Engineer: The target is an ACT domain-containing protein from Streptomyces.

Target sequence: MTPAPLPAARLTVTLRDTREGLGRVVSTLRSVPVRELTYKVAADARAVAEIVLAPADAPRARHRLNRMVDVLAVTESAAPTP

Starting binder sequence: PFYVRRRARDPSPDEVQAAAVREVPKLPPSYLEELHFVIFPEGDAIGVVVYAGDELIGVVVLEPEN

In silico complex, binder last:
């Protein structure tokens, strides 16, 4: 991966942890060119996904993720910084 | 740990990520607590590196067909 000053958006998704949660997130974002995905199982049967993508793709990605049954919250932040 | 390199008609970020996700259920449950997928270009091919925490656990590369 070439480090670049490309604009990026980060979406943080909190969802109920199911066996199929990772696959559902990926399927929901099928037509969205994701740059990075982190999926972490948390306490209390929750999971957190962090998704890095172009800012232009963030609104539709957020909209789709908010419509998922298992999704509890979607928040957006600026591109990750050191 | 898995390594998959194969040809695809029109390799794309969503396609390579989906290929990597298909490998995840085959992994020991301990690896599933924290997964990190990083998509990278490789010439005309596209790949994804998968980490469990800080440990490299797999790579998928999709090369274009001629």

Analyst: All structures and changes in binding here are computed predictions, and none is confirmed by measurement.

Engineer: The first trial changes binder Asp14 to Ser, in the first helix. How does it fare?

Analyst: It is expected to be a much stronger binder and becomes the reference, the design that subsequent edits build on. Asp14 only rests against target Arg30. Serine keeps that contact and hydrogen-bonds to the backbone of target Arg30 and Val32, probably because its small hydroxyl fits close to this loop. Binder Pro13 also gains contact with target Pro33, and binder Ile39 with target Arg35.

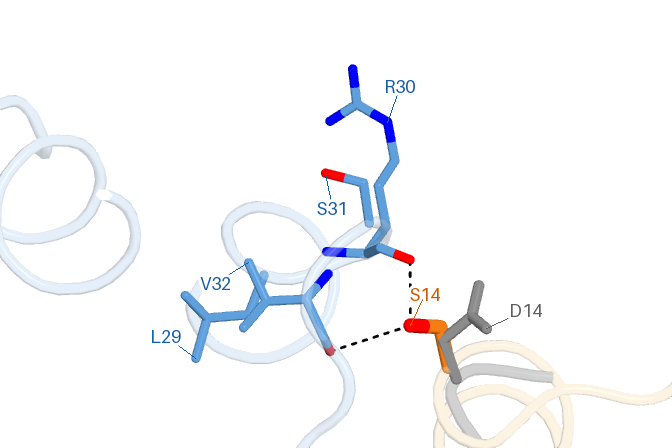
Binder Asp14 to Ser beside target Leu29 through Val32, with the old side chain gray, the new one orange and target residues blue. In every panel, a dashed line is a polar contact in that particular model; some don't hold up in repeat predictions, and the text doesn't count them.

Engineer: What about Ser14 to Phe, together with Val38 to Arg in the binder's second strand?

Analyst: The calculation heavily disfavors the pair. Phenylalanine lies against target Val26 and Arg30 but cannot make serine's hydrogen bonds. Arg38 adds a salt bridge to target Glu36, which valine only touches. Meanwhile, binder Gln17 gains target Leu37, and binder Val21 loses target Val26. The missing hydrogen bonds are a plausible cause, though neither edit is isolated.

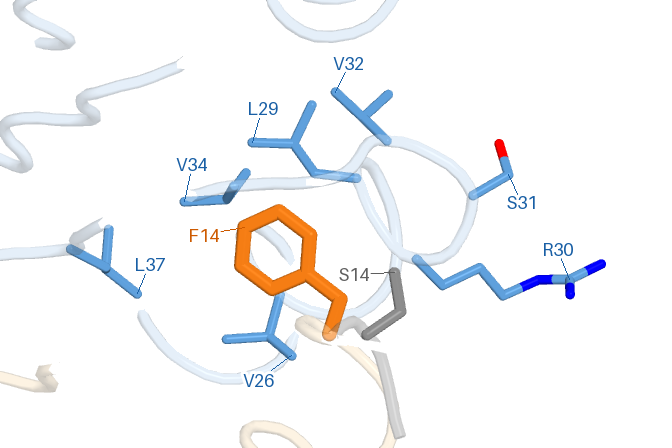
Binder Ser14 to Phe, with target Val26, Arg30, Val32 and their neighbors.

Engineer: And Gln17 to Trp, in the binder's helix?

Analyst: That is expected to be a weaker binder than the reference. Glutamine touches target Val26, while tryptophan also reaches Val34, Glu36 and Leu37. However, binder Ser14 loses its hydrogen bond to target Val32, suggesting that the bulky ring disturbs the fit nearby.

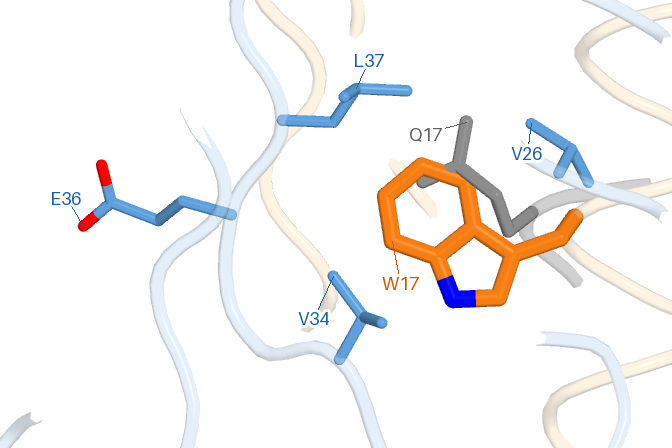
Binder Gln17 to Trp among target Val26, Val34, Glu36 and Leu37.

Engineer: How does binder Val38 to Asp do?

Analyst: It is strongly disfavored, so valine stays. Valine sits against target Glu36, and aspartate would bring a like charge beside it. Repulsion is only an inference, since the prediction cannot place this variant reliably on the target.

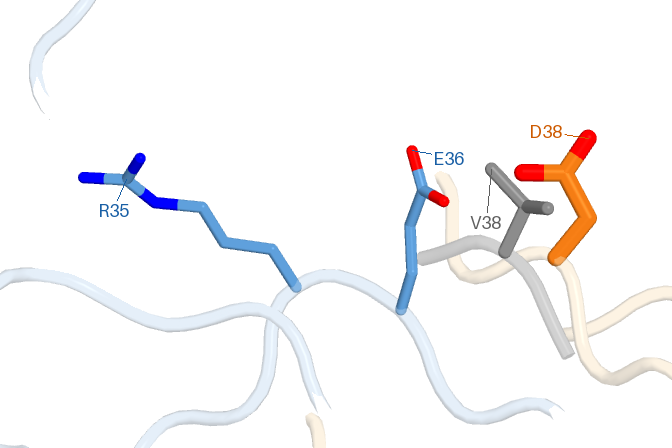
Binder Val38 to Asp, with target Arg35 and Glu36.

Engineer: What happens with binder Gln17 to Leu?

Analyst: The calculation favors it, and it becomes the reference. Leucine keeps glutamine's contact with target Val26 and adds Val34 and Leu37. It seems to suit this nonpolar patch without tryptophan's bulk. Binder Ser14 trades its hydrogen bond to the backbone of target Arg30 for one to Ser31.

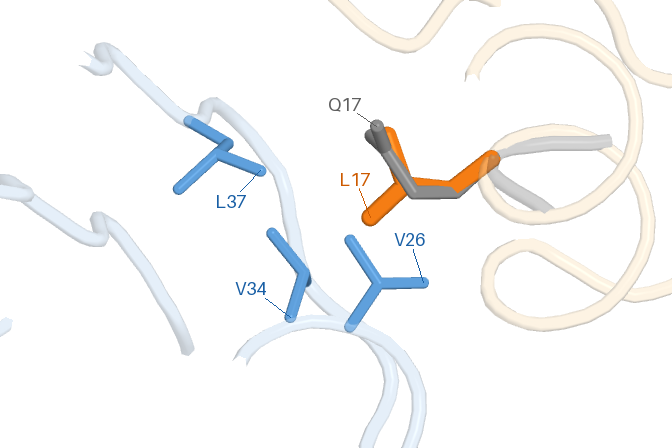
Binder Gln17 to Leu beside target Val26, Val34 and Leu37.

Engineer: Does Glu33 to His, in a binder loop, change anything?

Analyst: Predicted binding is about the same, and the reference stands. Both residues form a backbone-to-backbone hydrogen bond with target Val41, which should depend little on the side chain.

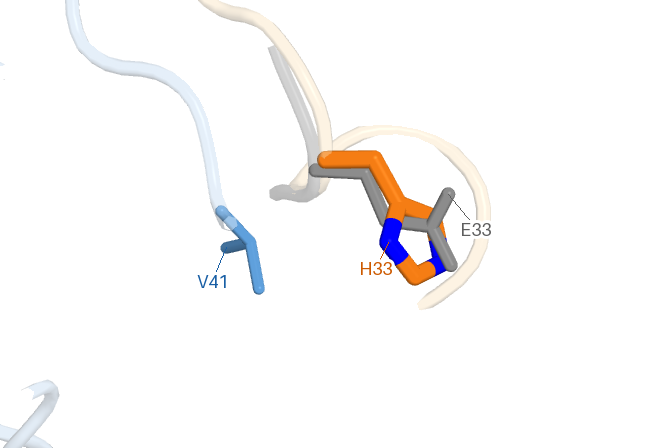
Binder Glu33 to His next to target Val41.

Engineer: Next are Glu15 to Ser and Pro25 to Glu, both in the binder's helix. What is the result?

Analyst: Together they are expected to give a stronger binder, and both enter the reference. The contacts do not explain why. Position 15 has no consistent target contact before or after, Glu25 only grazes target Gly23 where proline has no steady partner, and binder Val24 loses target Leu22. Replacing proline may steady the helix, but neither edit can take the credit alone.

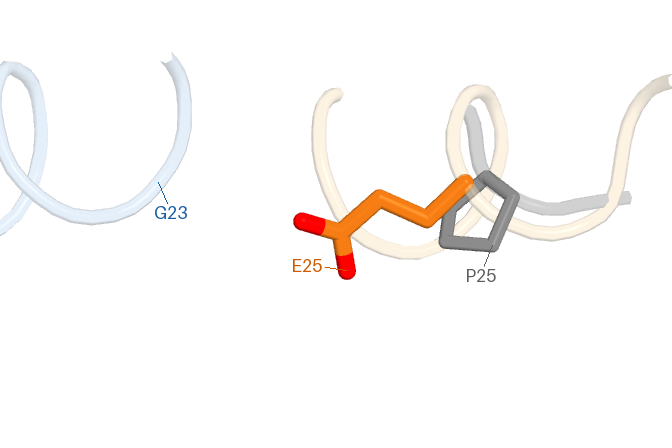
Binder Pro25 to Glu near target Gly23.

Engineer: How about Pro13 to Trp in the binder's helix, with His36 to Ser in its second strand?

Analyst: This is expected to be a much weaker binder. Tryptophan exchanges proline's contact with target Pro33 for packing against Leu29 and Val34 and hydrogen bonds to the backbone of Leu29 and Val32. Binder His36 touches and hydrogen-bonds to target Thr38, whereas serine hardly reaches Thr38 or Leu37. Binder Leu17 also loses target Val34, and binder Val21 loses target Val26. Either edit, or both, could be responsible.

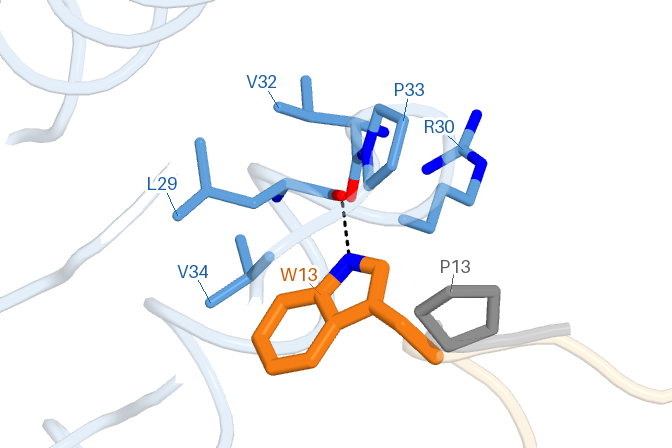
Binder Pro13 to Trp, with target Leu29, Arg30 and Val32 through Val34.

Engineer: And Phe37 to Val, on that same binder strand?

Analyst: The calculation disfavors it. Valine retains the backbone hydrogen bond and packing with target Leu37 but loses target Leu22. The larger ring appears necessary to reach across to the target's helix.

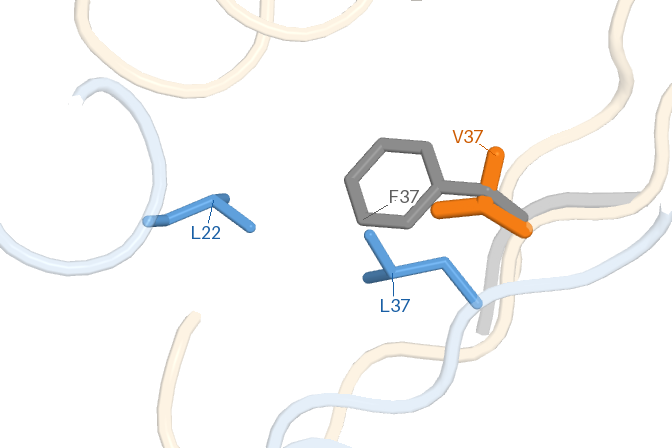
Binder Phe37 to Val beside target Leu22 and Leu37.

Engineer: What comes of Ala18 to Arg in the binder's helix, plus Pro29 to Glu in its loop?

Analyst: The calculation has no clear preference, so neither is kept. Arginine, like alanine, only brushes target Val26. Glu29 forms a salt bridge with target Arg19 where proline has no lasting contact, but such pairs often add little when water competes for the charges.

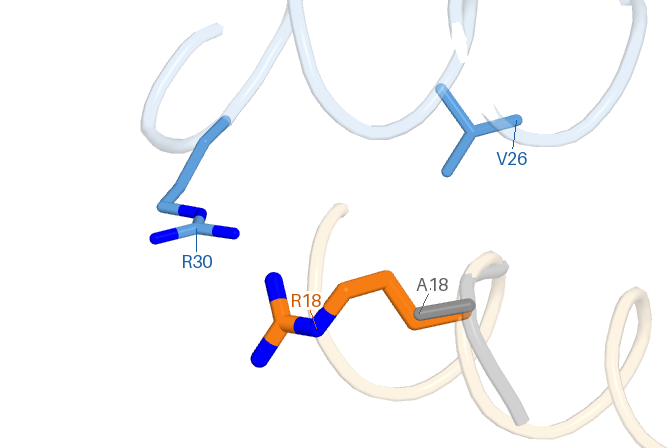
Binder Ala18 to Arg near target Val26 and Arg30.

Engineer: What does binder Pro13 to Ala do?

Analyst: Binding is expected to be essentially unchanged, and proline stays. Alanine touches target Pro33 too, so the proline ring seems dispensable for that contact.

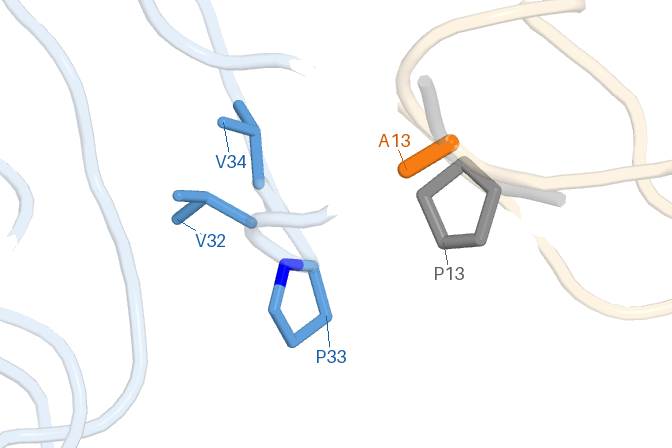
Binder Pro13 to Ala, with target Val32, Pro33 and Val34.

Engineer: And Ala18 to Leu with Glu33 to Tyr in the binder?

Analyst: The pair comes out about level with the reference in the calculation and is not carried forward. Leucine makes fuller contact with target Val26 than alanine does, without evident benefit. Tyrosine preserves the backbone hydrogen bond to target Val41, as histidine does.

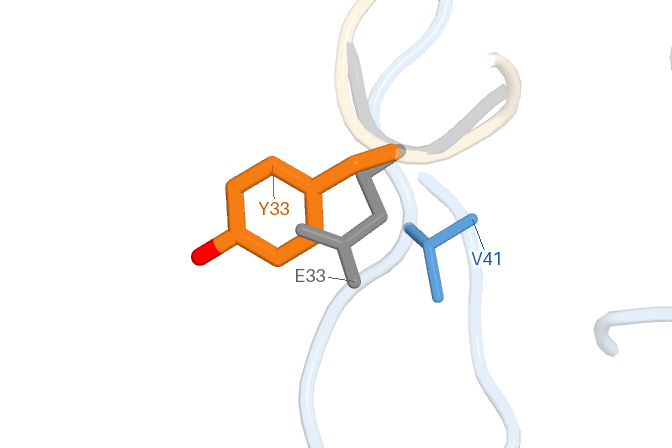
Binder Glu33 to Tyr next to target Val41.

Engineer: How do binder Pro13 to Asp and Pro29 to Trp fare together?

Analyst: They are expected to make a weaker binder. The contacts offer no explanation: position 13 still touches target Pro33, and position 29 still has no steady partner. A charge beside a nonpolar ring or an exposed tryptophan might be costly, but this trial cannot separate them.

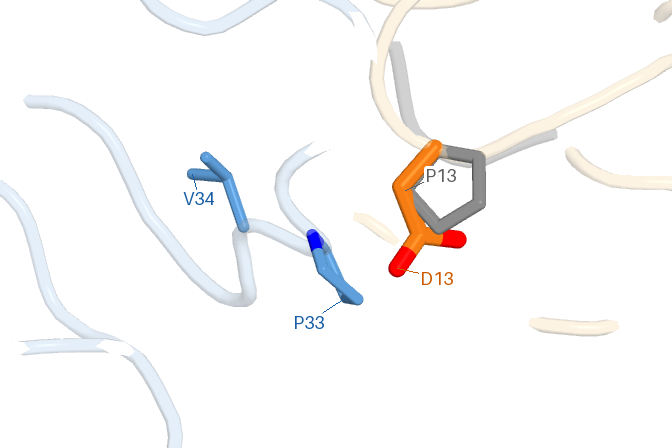
Binder Pro13 to Asp near target Pro33 and Val34.

Engineer: What about binder Ser14 to Gln?

Analyst: It is disfavored by the calculation. In the current reference, serine hydrogen-bonds to the backbone of target Leu29, Arg30 and Val32. Glutamine lies against Arg30 and Val32 but keeps only the bond to Arg30. Its polar end probably extends too far to reproduce serine's arrangement.

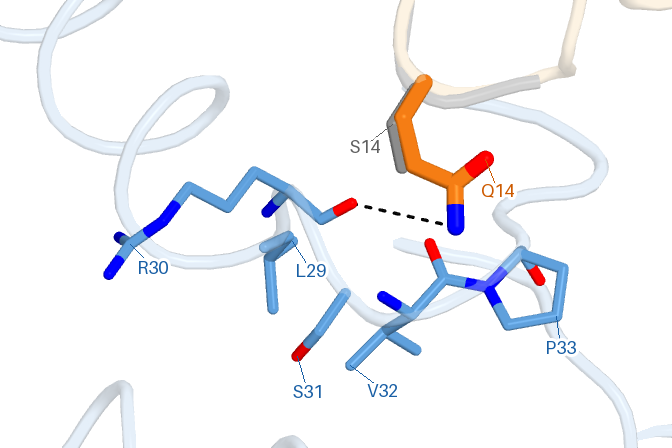
Binder Ser14 to Gln beside target Leu29 through Pro33.

Engineer: And binder Ser14 to Glu?

Analyst: A weaker binder is expected, so serine remains. Glutamate still touches target Arg30, but the hydrogen bonds to the backbone disappear. Like the starting aspartate, its charged side chain cannot donate to backbone carbonyls, and the nearby arginine apparently does not compensate.

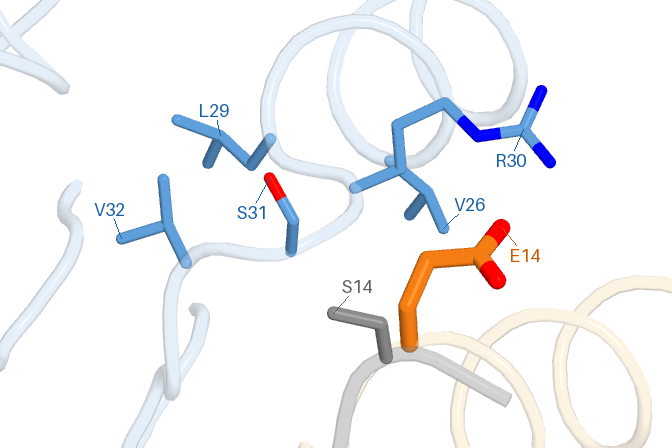
Binder Ser14 to Glu, with target Val26 and Leu29 through Val32.

Engineer: What follows from Val21 to Met in the binder's helix and Leu35 to Ile in its second strand?

Analyst: The calculation neither favors nor disfavors them, and the reference holds. Methionine covers target Leu22 and Val26 as valine does, and isoleucine keeps the backbone hydrogen bond with target Tyr39. Binder Leu17 loses target Val34, with no apparent net cost.

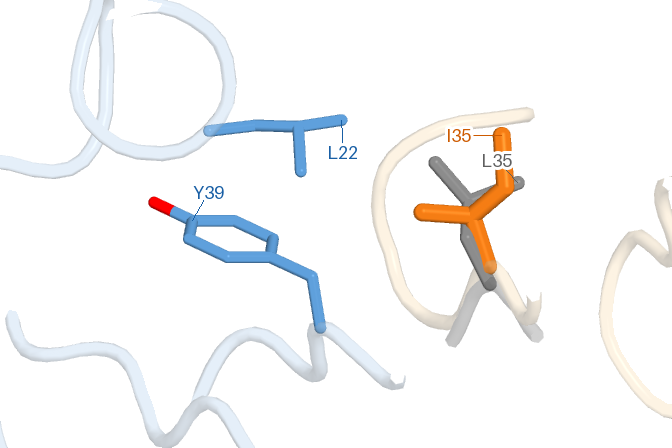
Binder Leu35 to Ile near target Leu22 and Tyr39.

Engineer: Which design is best overall?

Analyst: The one carrying Asp14 to Ser, Glu15 to Ser, Gln17 to Leu and Pro25 to Glu. It is expected to be a much stronger binder than the start, and its interface is predicted with confidence.

Final sequence: PFYVRRRARDPSPSSVLAAAVREVEKLPPSYLEELHFVIFPEGDAIGVVVYAGDELIGVVVLEPEN

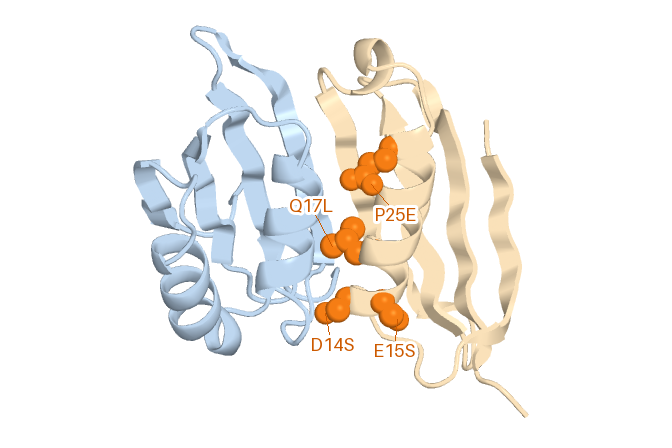
The whole final complex, with the target pale blue, the binder pale orange and the side chains that differ from the start as orange spheres.

Engineer: So what does this target want from a binder?

Analyst: On the binder's helix, the predictions favor a small hydrogen-bond donor at position 14, where serine meets the backbone of target Leu29, Arg30 and Val32. They favor a medium nonpolar residue at 17, with leucine covering target Val26, Val34 and Leu37, and accept valine or methionine at 21 against target Leu22 and Val26. Binder Ser15 and Glu25 are supported only as a pair.

Along the binder's loop and strand, positions 33, 35, 37 and 39 pair through their backbones with target Val41, Tyr39, Leu37 and Arg35, respectively. Position 33 tolerates varied side chains, while 37 does better with phenylalanine, which reaches target Leu22. Keeping binder His36 against target Thr38 looks prudent, though no trial isolates it.

The predictions argue against acidic or larger residues at binder position 14, tryptophan at 17, shrinking Phe37, and aspartate at 38 beside target Glu36.